# Side-chain choices in a minibinder against SKP1b

A binder for this site must cover nonpolar side chains on the target's helices while accommodating the charged and polar groups beside them. Burying hydrocarbon is generally favorable, but taking water from a polar group is costly unless a new partner replaces it. The target is SKP1b, an SCF ubiquitin ligase complex protein from Amoebozoa, and the binder is a helical protein of 80 residues.

Target sequence: MSLVKLESSDEKVFEIEKEIACMSVTIKNMIEDIGESDAPIPLPNVTSTILEKVLDYCRHHHQHPSPQGDDKKDEKRLDDIPPYDRDFCKVDQPTLFELILAANYLDIKPLLDVTCKTVANMIRGKTPEEIRKIFNIKNDFTPEEEEQIRKENEWCEDKGGN

Starting binder: QPSSAYVKETFLKVFAFFAEHLKDDVDLDDDDTLAELMYTFLSFFANSFKDFASFAKKFVKSEKEFEKLLKEAKEVLKNR

Predicted complex (target, then binder):
Amino acid sequence: MSLVKLESSDEKVFEIEKEIACMSVTIKNMIEDIGESDAPIPLPNVTSTILEKVLDYCRHHHQHPSPQGDDKKDEKRLDDIPPYDRDFCKVDQPTLFELILAANYLDIKPLLDVTCKTVANMIRGKTPEEIRKIFNIKNDFTPEEEEQIRKENEWCEDKGGN
Amino acid sequence: QPSSAYVKETFLKVFAFFAEHLKDDVDLDDDDTLAELMYTFLSFFANSFKDFASFAKKFVKSEKEFEKLLKEAKEVLKNR
């Protein structure tokens, strides 16, 4: 069908069917605002690596519009993630958080829901201390970050001295 | 580079989705519990994503800003 060009934050261009791209409400609105154009639609908040994964997600769900047959499932059910989505979310923690941010920026609700469910499943039933260990969060910040916070009274001077 | 307003809006939306998925496991109506969860989540974002580090440190640094963000999070959760 018709194609659209998307440009990642690191300036790589992706071509994809317009119907698939419009799973993103953000992209859909941009297409409607711009109208007919050959120019790539800039996505300044999504790297090419993440955009490629997001587009793979959108292609799959476009080809399989009702995974398991019932879209009216409770969005809050943590144990009801379809097989493709479970495999899609088997990524390292930095990538998973980048996918969450991209799903929010691109306004792809099912992707945001499944990525957030994946995080929720990791921490369900755990204490705050256990959660910090799973995600390698020191109680607040690293020692270097805590030293920087102690020097925080100088933070405004750095901004003002610019 | 994303604006400060965009970063805050993104954090609140993601935090609200996260909290909603945990509401059966934690008492989101208890202010101390919600604050601890939000502080933990800010620490996540500060350590996991460079664009959020400055944002998260701003809210950890200032009790006034943290309480303001907590009120905004409560409003978002109430409207979901």
């Amino acid at each position: 069908m018709s194609l659209v060009k998307l440009e990642s934050s690191d300036e790589k261009v992706f071509e994809i069917e317009k119907e698939i791209a419009c799973m993103s409400v953000t992209i859909k609105n941009m297409i409607e605002d711009i109208g007919e154009s050959d120019a790539p639609i800039p996505l300044p908040n999504v790297t090419s690596t993440i955009l490629e994964k997001v587009l793979d997600y959108c292609r799959h769900h476009h080809q399989h519009p009702s995974p398991q047959g019932d879209d009216k499932k409770d969005e809050k059910r943590l144990d009801d993630i379809p097989p493709y989505d479970r495999d899609f979310c088997k990524v390292d923690q930095p990538t998973l958080f980048e996918l969450i941010l991209a799903a929010n920026y691109l306004d792809i609700k099912p992707l945001l829901d499944v990525t957030c469910k994946t995080v929720a499943n990791m921490i369900r039933g755990k204490t705050p201390e256990e959660i910090r260990k799973i995600f390698n969060i020191k109680n607040d910040f690293t020692p270097e970050e805590e030293e920087q916070i102690r020097k925080e009274n100088e933070w405004c001077e750095d901004k003002g001295g610019n | 580079q994303p604006s400060s307003a965009y970063v805050k809006e993104t954090f609140l939306k993601v935090f609200a989705f996260f909290a909603e998925h945990l509401k059966d496991d934690v008492d989101l109506d208890d202010d101390d519990t919600l604050a601890e969860l939000m502080y933990t989540f800010l620490s996540f974002f500060a350590n996991s994503f460079k664009d959020f580090a400055s944002f998260a440190k701003k809210f950890v640094k200032s009790e006034k800003e943290f309480e303001k963000l907590l009120k905004e999070a409560k409003e978002v959760l109430k409207n979901r």

Every structure and effect on binding described here comes from computation, not experiment. Each trial mutates the parent, meaning the best design so far.

## 1. K57Y

K57Y, in binder helix 3, is predicted to leave binding about the same. Lysine rests against target F141, whereas tyrosine meets target I149. Trading one nonpolar partner for another brings no evident advantage, and the start remains the parent.

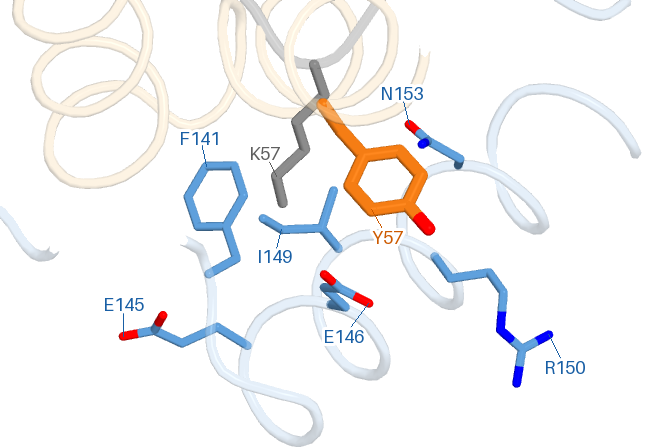
K57Y near target F141 and I149, with the old side chain gray, the new one orange and target residues blue. Dashes in these pictures mark polar contacts in a single prediction; the description keeps to bonds found in a majority of the models.

## 2. S43Y

Predicted binding hardly changes with S43Y in helix 2. Tyrosine keeps serine's contact with target I137, reaches target N139 and hydrogen bonds to its backbone. Binder K57 also gains a salt bridge to target E145 and contact with I149. Extra contacts need not make a better design, and serine stays.

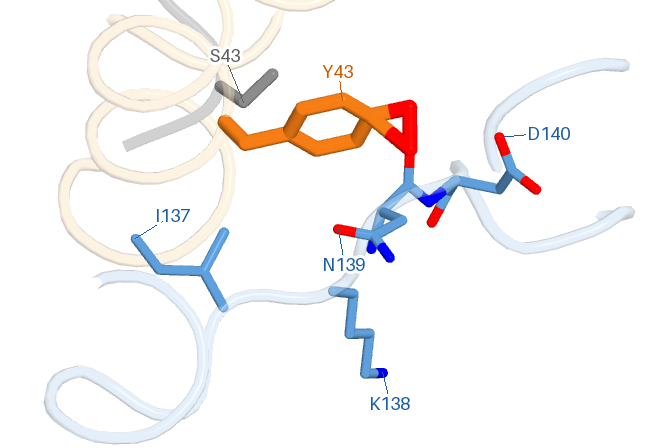
S43Y beside target I137, K138, N139 and D140.

## 3. S43N

S43N is likewise predicted to be neutral. Asparagine lies against target I137 just as serine does. This loop residue appears to accept neighbors of quite different sizes, and the parent is unchanged.

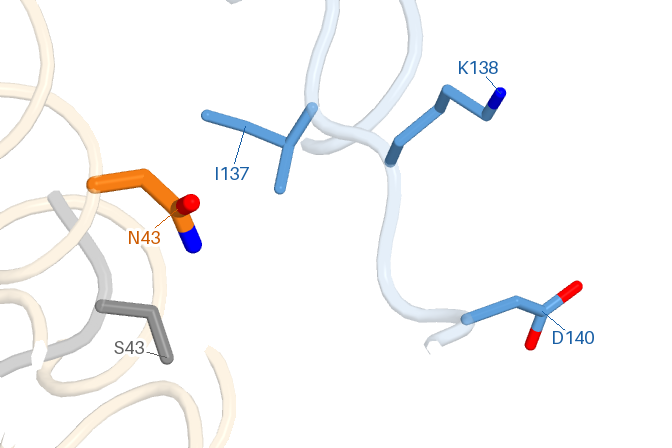
S43N with target I137, K138 and D140.

## 4. H21N

In helix 1, H21N is predicted neither to stabilize nor to destabilize the complex. Histidine touches target L78 and K117 and hydrogen bonds to D113, while asparagine contacts target K117 and A120 without that bond. The binder shifts, and its K13 leaves target N104. The hydrogen bond seems dispensable, though histidine is retained.

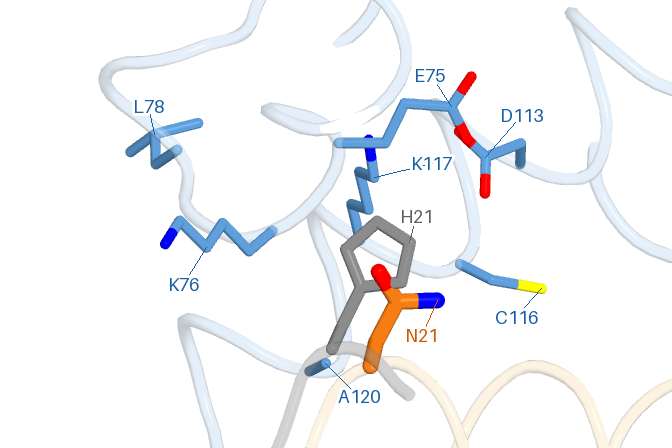
H21N among target L78, D113, K117 and A120.

## 5. T10S

T10S, also in helix 1, has little predicted effect on binding. Threonine only grazes target L101 and N104. Serine, lacking its methyl group, hydrogen bonds to target N104 as the binder repositions. The bond may simply replace one with water, and the mutation is not kept.

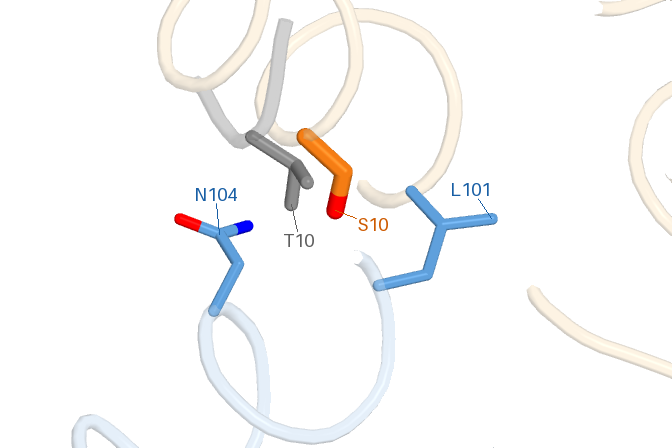
T10S next to target L101 and N104.

## 6. Y6F

Removing a helix 1 hydroxyl through Y6F leaves predicted stability much as it is. Tyrosine touches target N45, but phenylalanine finds no consistent partner and the binder moves. That loop contact apparently contributes little. The parent stands.

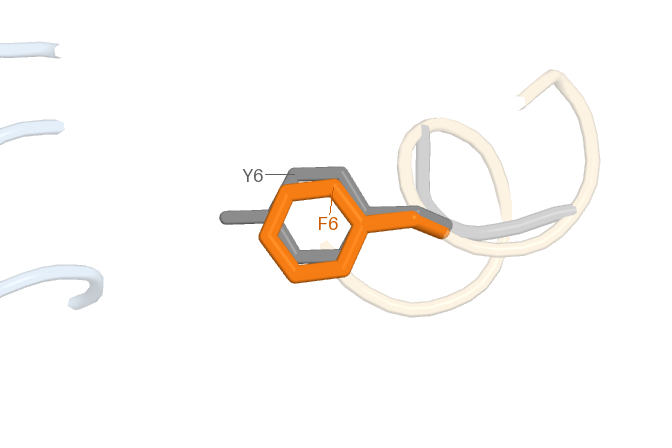
Y6F, with the old binder laid onto the new pose and no target residue close enough to draw.

## 7. H21I

H21I is predicted to bind about as well as the parent. Isoleucine gives up the hydrogen bond to target D113, keeps L78 and K117, and adds C116 and A120. Elsewhere, binder N47 bonds to the backbone of target K138, and binder K57 meets target D140. Nonpolar contact may offset the lost bond, but the mutation is not adopted.

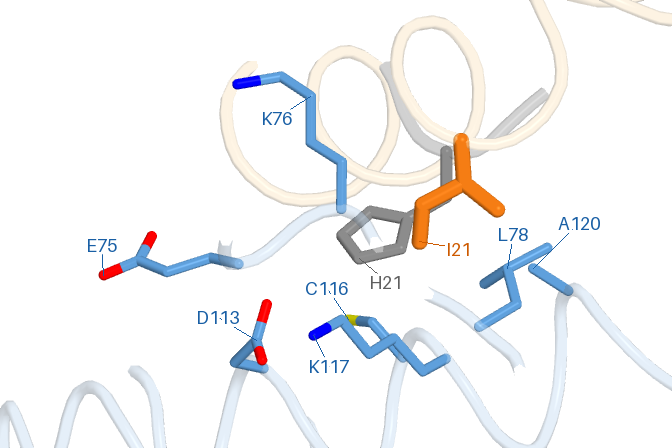
H21I among target L78, D113, C116, K117 and A120.

## 8. Y39V

Y39V in helix 2 makes no appreciable difference to predicted binding. Tyrosine skims target N139, and valine skims target I149 in a shifted complex where binder N47 reaches target I137. Neither side chain is much engaged, which may explain the tolerance. Tyrosine stays.

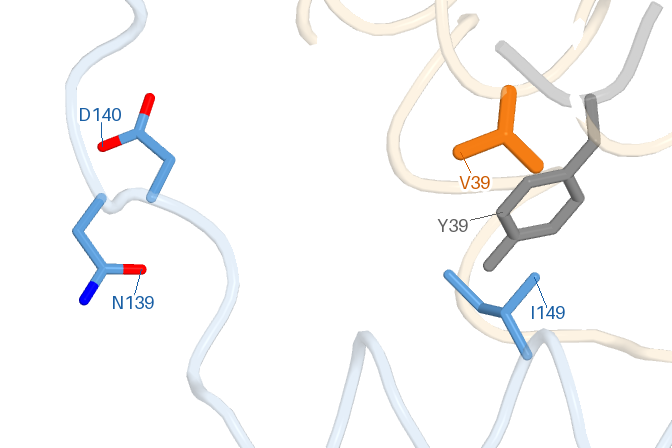
Y39V near target N139, D140 and I149.

## 9. F49N

F49N, in the loop between helices 2 and 3, is predicted to improve binding greatly. Phenylalanine lies against target E98 and L101, whereas asparagine contacts target F97 and hydrogen bonds to E98. An amide probably suits this spot because it gives the carboxylate a partner that a nonpolar ring cannot supply.

The backbone of binder H21 also gains a hydrogen bond to target R124, while binder T40 and F44 reach target I123 and I100, respectively. This variant becomes the parent.

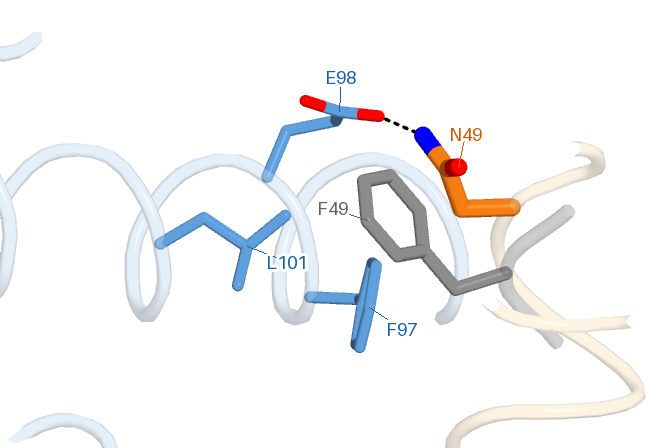
F49N beside target F97, E98 and L101.

## 10. D25K

The helix 1 charge reversal D25K is predicted to destabilize the complex severely. In the parent, aspartate forms salt bridges with target R77 and R124. Lysine would put a positive charge near both arginines, so repulsion is a plausible cause. The variant cannot be placed reliably on the target, however, leaving its contacts unknown. Aspartate is retained.

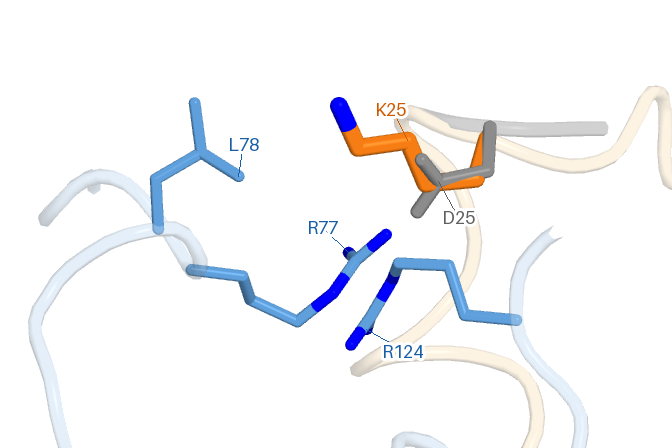
D25K laid onto the parent's pose, near target R77, L78 and R124.

## 11. E36Y

With E36Y in helix 2, predicted binding holds steady. Glutamate only brushes target P128, while tyrosine settles against target P128 and I131. The ring seems a reasonable match for these nonpolar residues, so the contacts do not explain the lack of gain. The parent is unchanged.

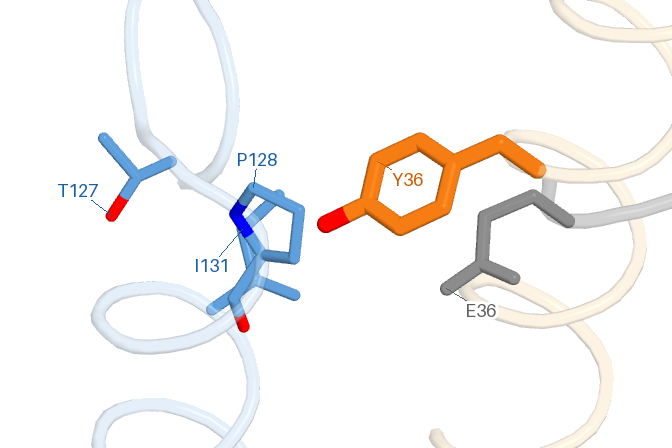
E36Y with target T127, P128 and I131.

## 12. N49M

N49M is predicted to impair binding sharply. Methionine loses asparagine's contact with target F97 and its hydrogen bond to E98, touching E98 and L101 as phenylalanine does. The binder shifts: its F18 moves from target A120 and I123 to target F97, I100 and C116, and its F17 leaves target K109. Both nonpolar residues tried at position 49 fare far worse than asparagine, supporting the inference that target E98 favors a polar partner. Asparagine stays.

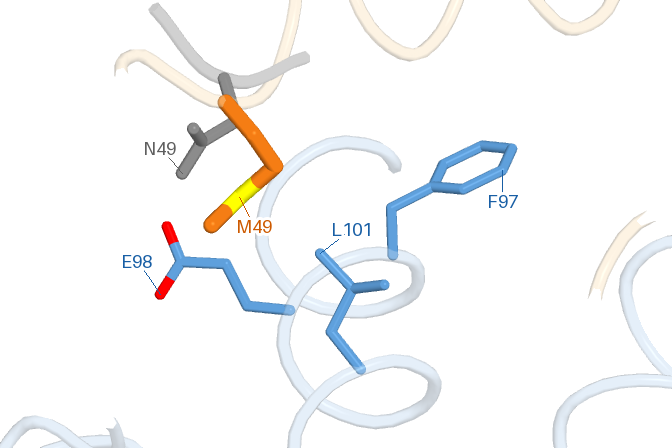
N49M beside target F97, E98 and L101.

## 13. F17V

F17V in helix 1 is predicted to stabilize the complex. Phenylalanine contacts target K109, L112 and C116, while valine keeps only L112 and C116. A compact side chain may cover this nonpolar patch without crowding the nearby lysine. F17V joins F49N in the parent.

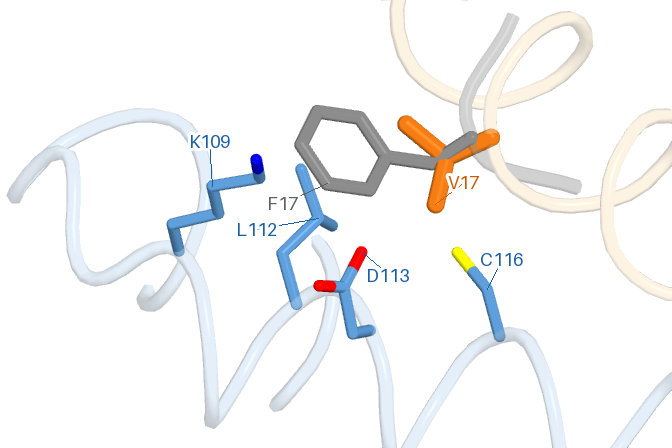
F17V among target K109, L112, D113 and C116.

## 14. K61R

K61R in helix 3 leaves the predicted stability of the complex essentially unchanged. Both side chains are long and positively charged, and both lean on target F141, so they probably do the same job. Lysine is kept.

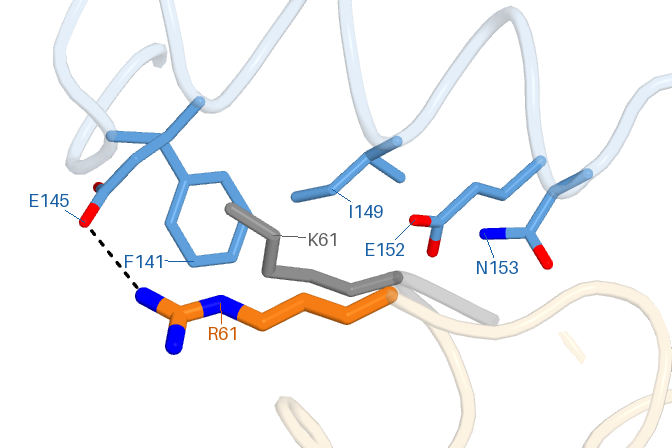
K61R near target F141, E145 and I149, with the old binder laid onto the new pose.

## 15. T10H

T10H is predicted to impair binding greatly. Threonine's glancing contacts with target L101 and N104 give way to similarly faint ones with N104 and Y105. The binder moves, and its N47 loses a hydrogen bond to the backbone of target F135. Since serine is tolerated in an earlier parent, the ring may be too bulky, although the local contacts do not explain so large an effect. Threonine remains.

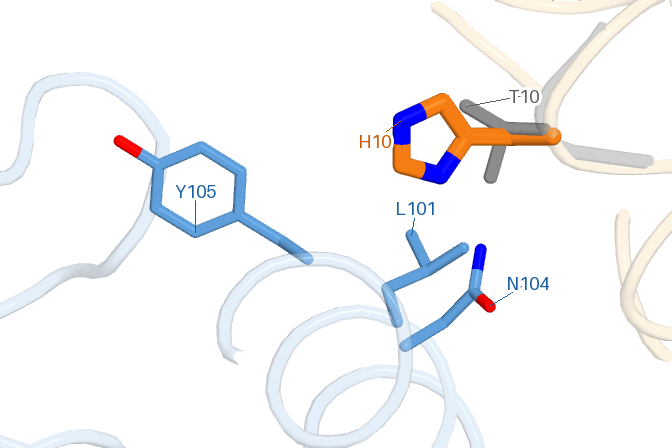
T10H next to target L101, N104 and Y105.

## 16. F45A

Removing a helix 2 ring through F45A is predicted to improve binding. Alanine touches target F97, as phenylalanine does. Binder F18, F44 and S48 gain contacts with target C116, Q93 and P94, respectively, while binder T40 loses target I123. The smaller residue may let the helix seat more comfortably around target F97. The mutation is kept.

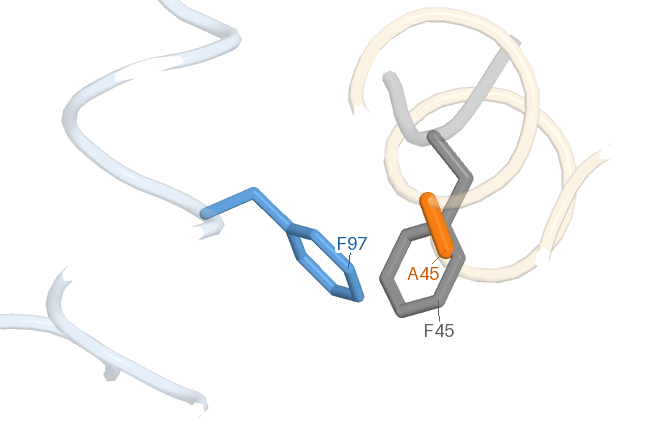
F45A against target F97.

## What the target wants from a binder

The best design is F17V+F45A+F49N, predicted to bind far better than the start, with a confidently modelled interface.

Final binder: QPSSAYVKETFLKVFAVFAEHLKDDVDLDDDDTLAELMYTFLSFAANSNKDFASFAKKFVKSEKEFEKLLKEAKEVLKNR

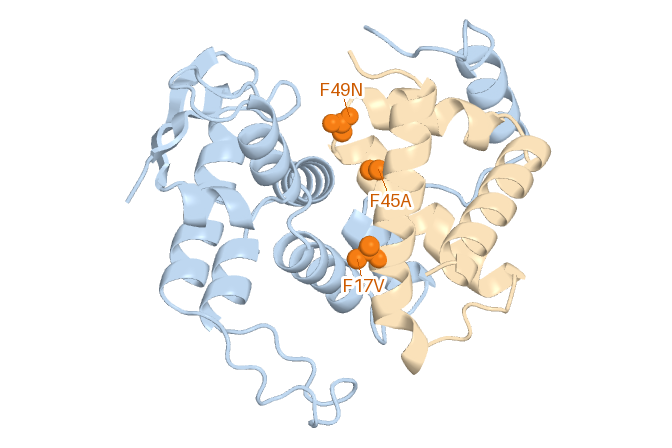
The final complex, with the target pale blue, the binder pale orange and the side chains changed by F17V+F45A+F49N as orange spheres.

The predictions favor a nonpolar face built from binder V14, V17, F18, L22, F41, F44 and F52, covering target F97, I100, L101, L112, C116, V119 and I123. Apart from position 17, these assignments rest on modelled contacts alone. Smaller side chains are favored over phenylalanine in two places: valine at binder position 17 and alanine at 45.

Around that face, the predictions favor matched polar partners, with binder N49 bonding to target E98 and binder D25 pairing with target R124. Binder positions 6, 21, 36, 39, 43, 57 and 61 tolerate the substitutions tried, without clear benefit. The predictions argue against a large nonpolar residue at binder position 49, a positive charge at 25, and histidine in place of a small hydroxyl-bearing residue at 10.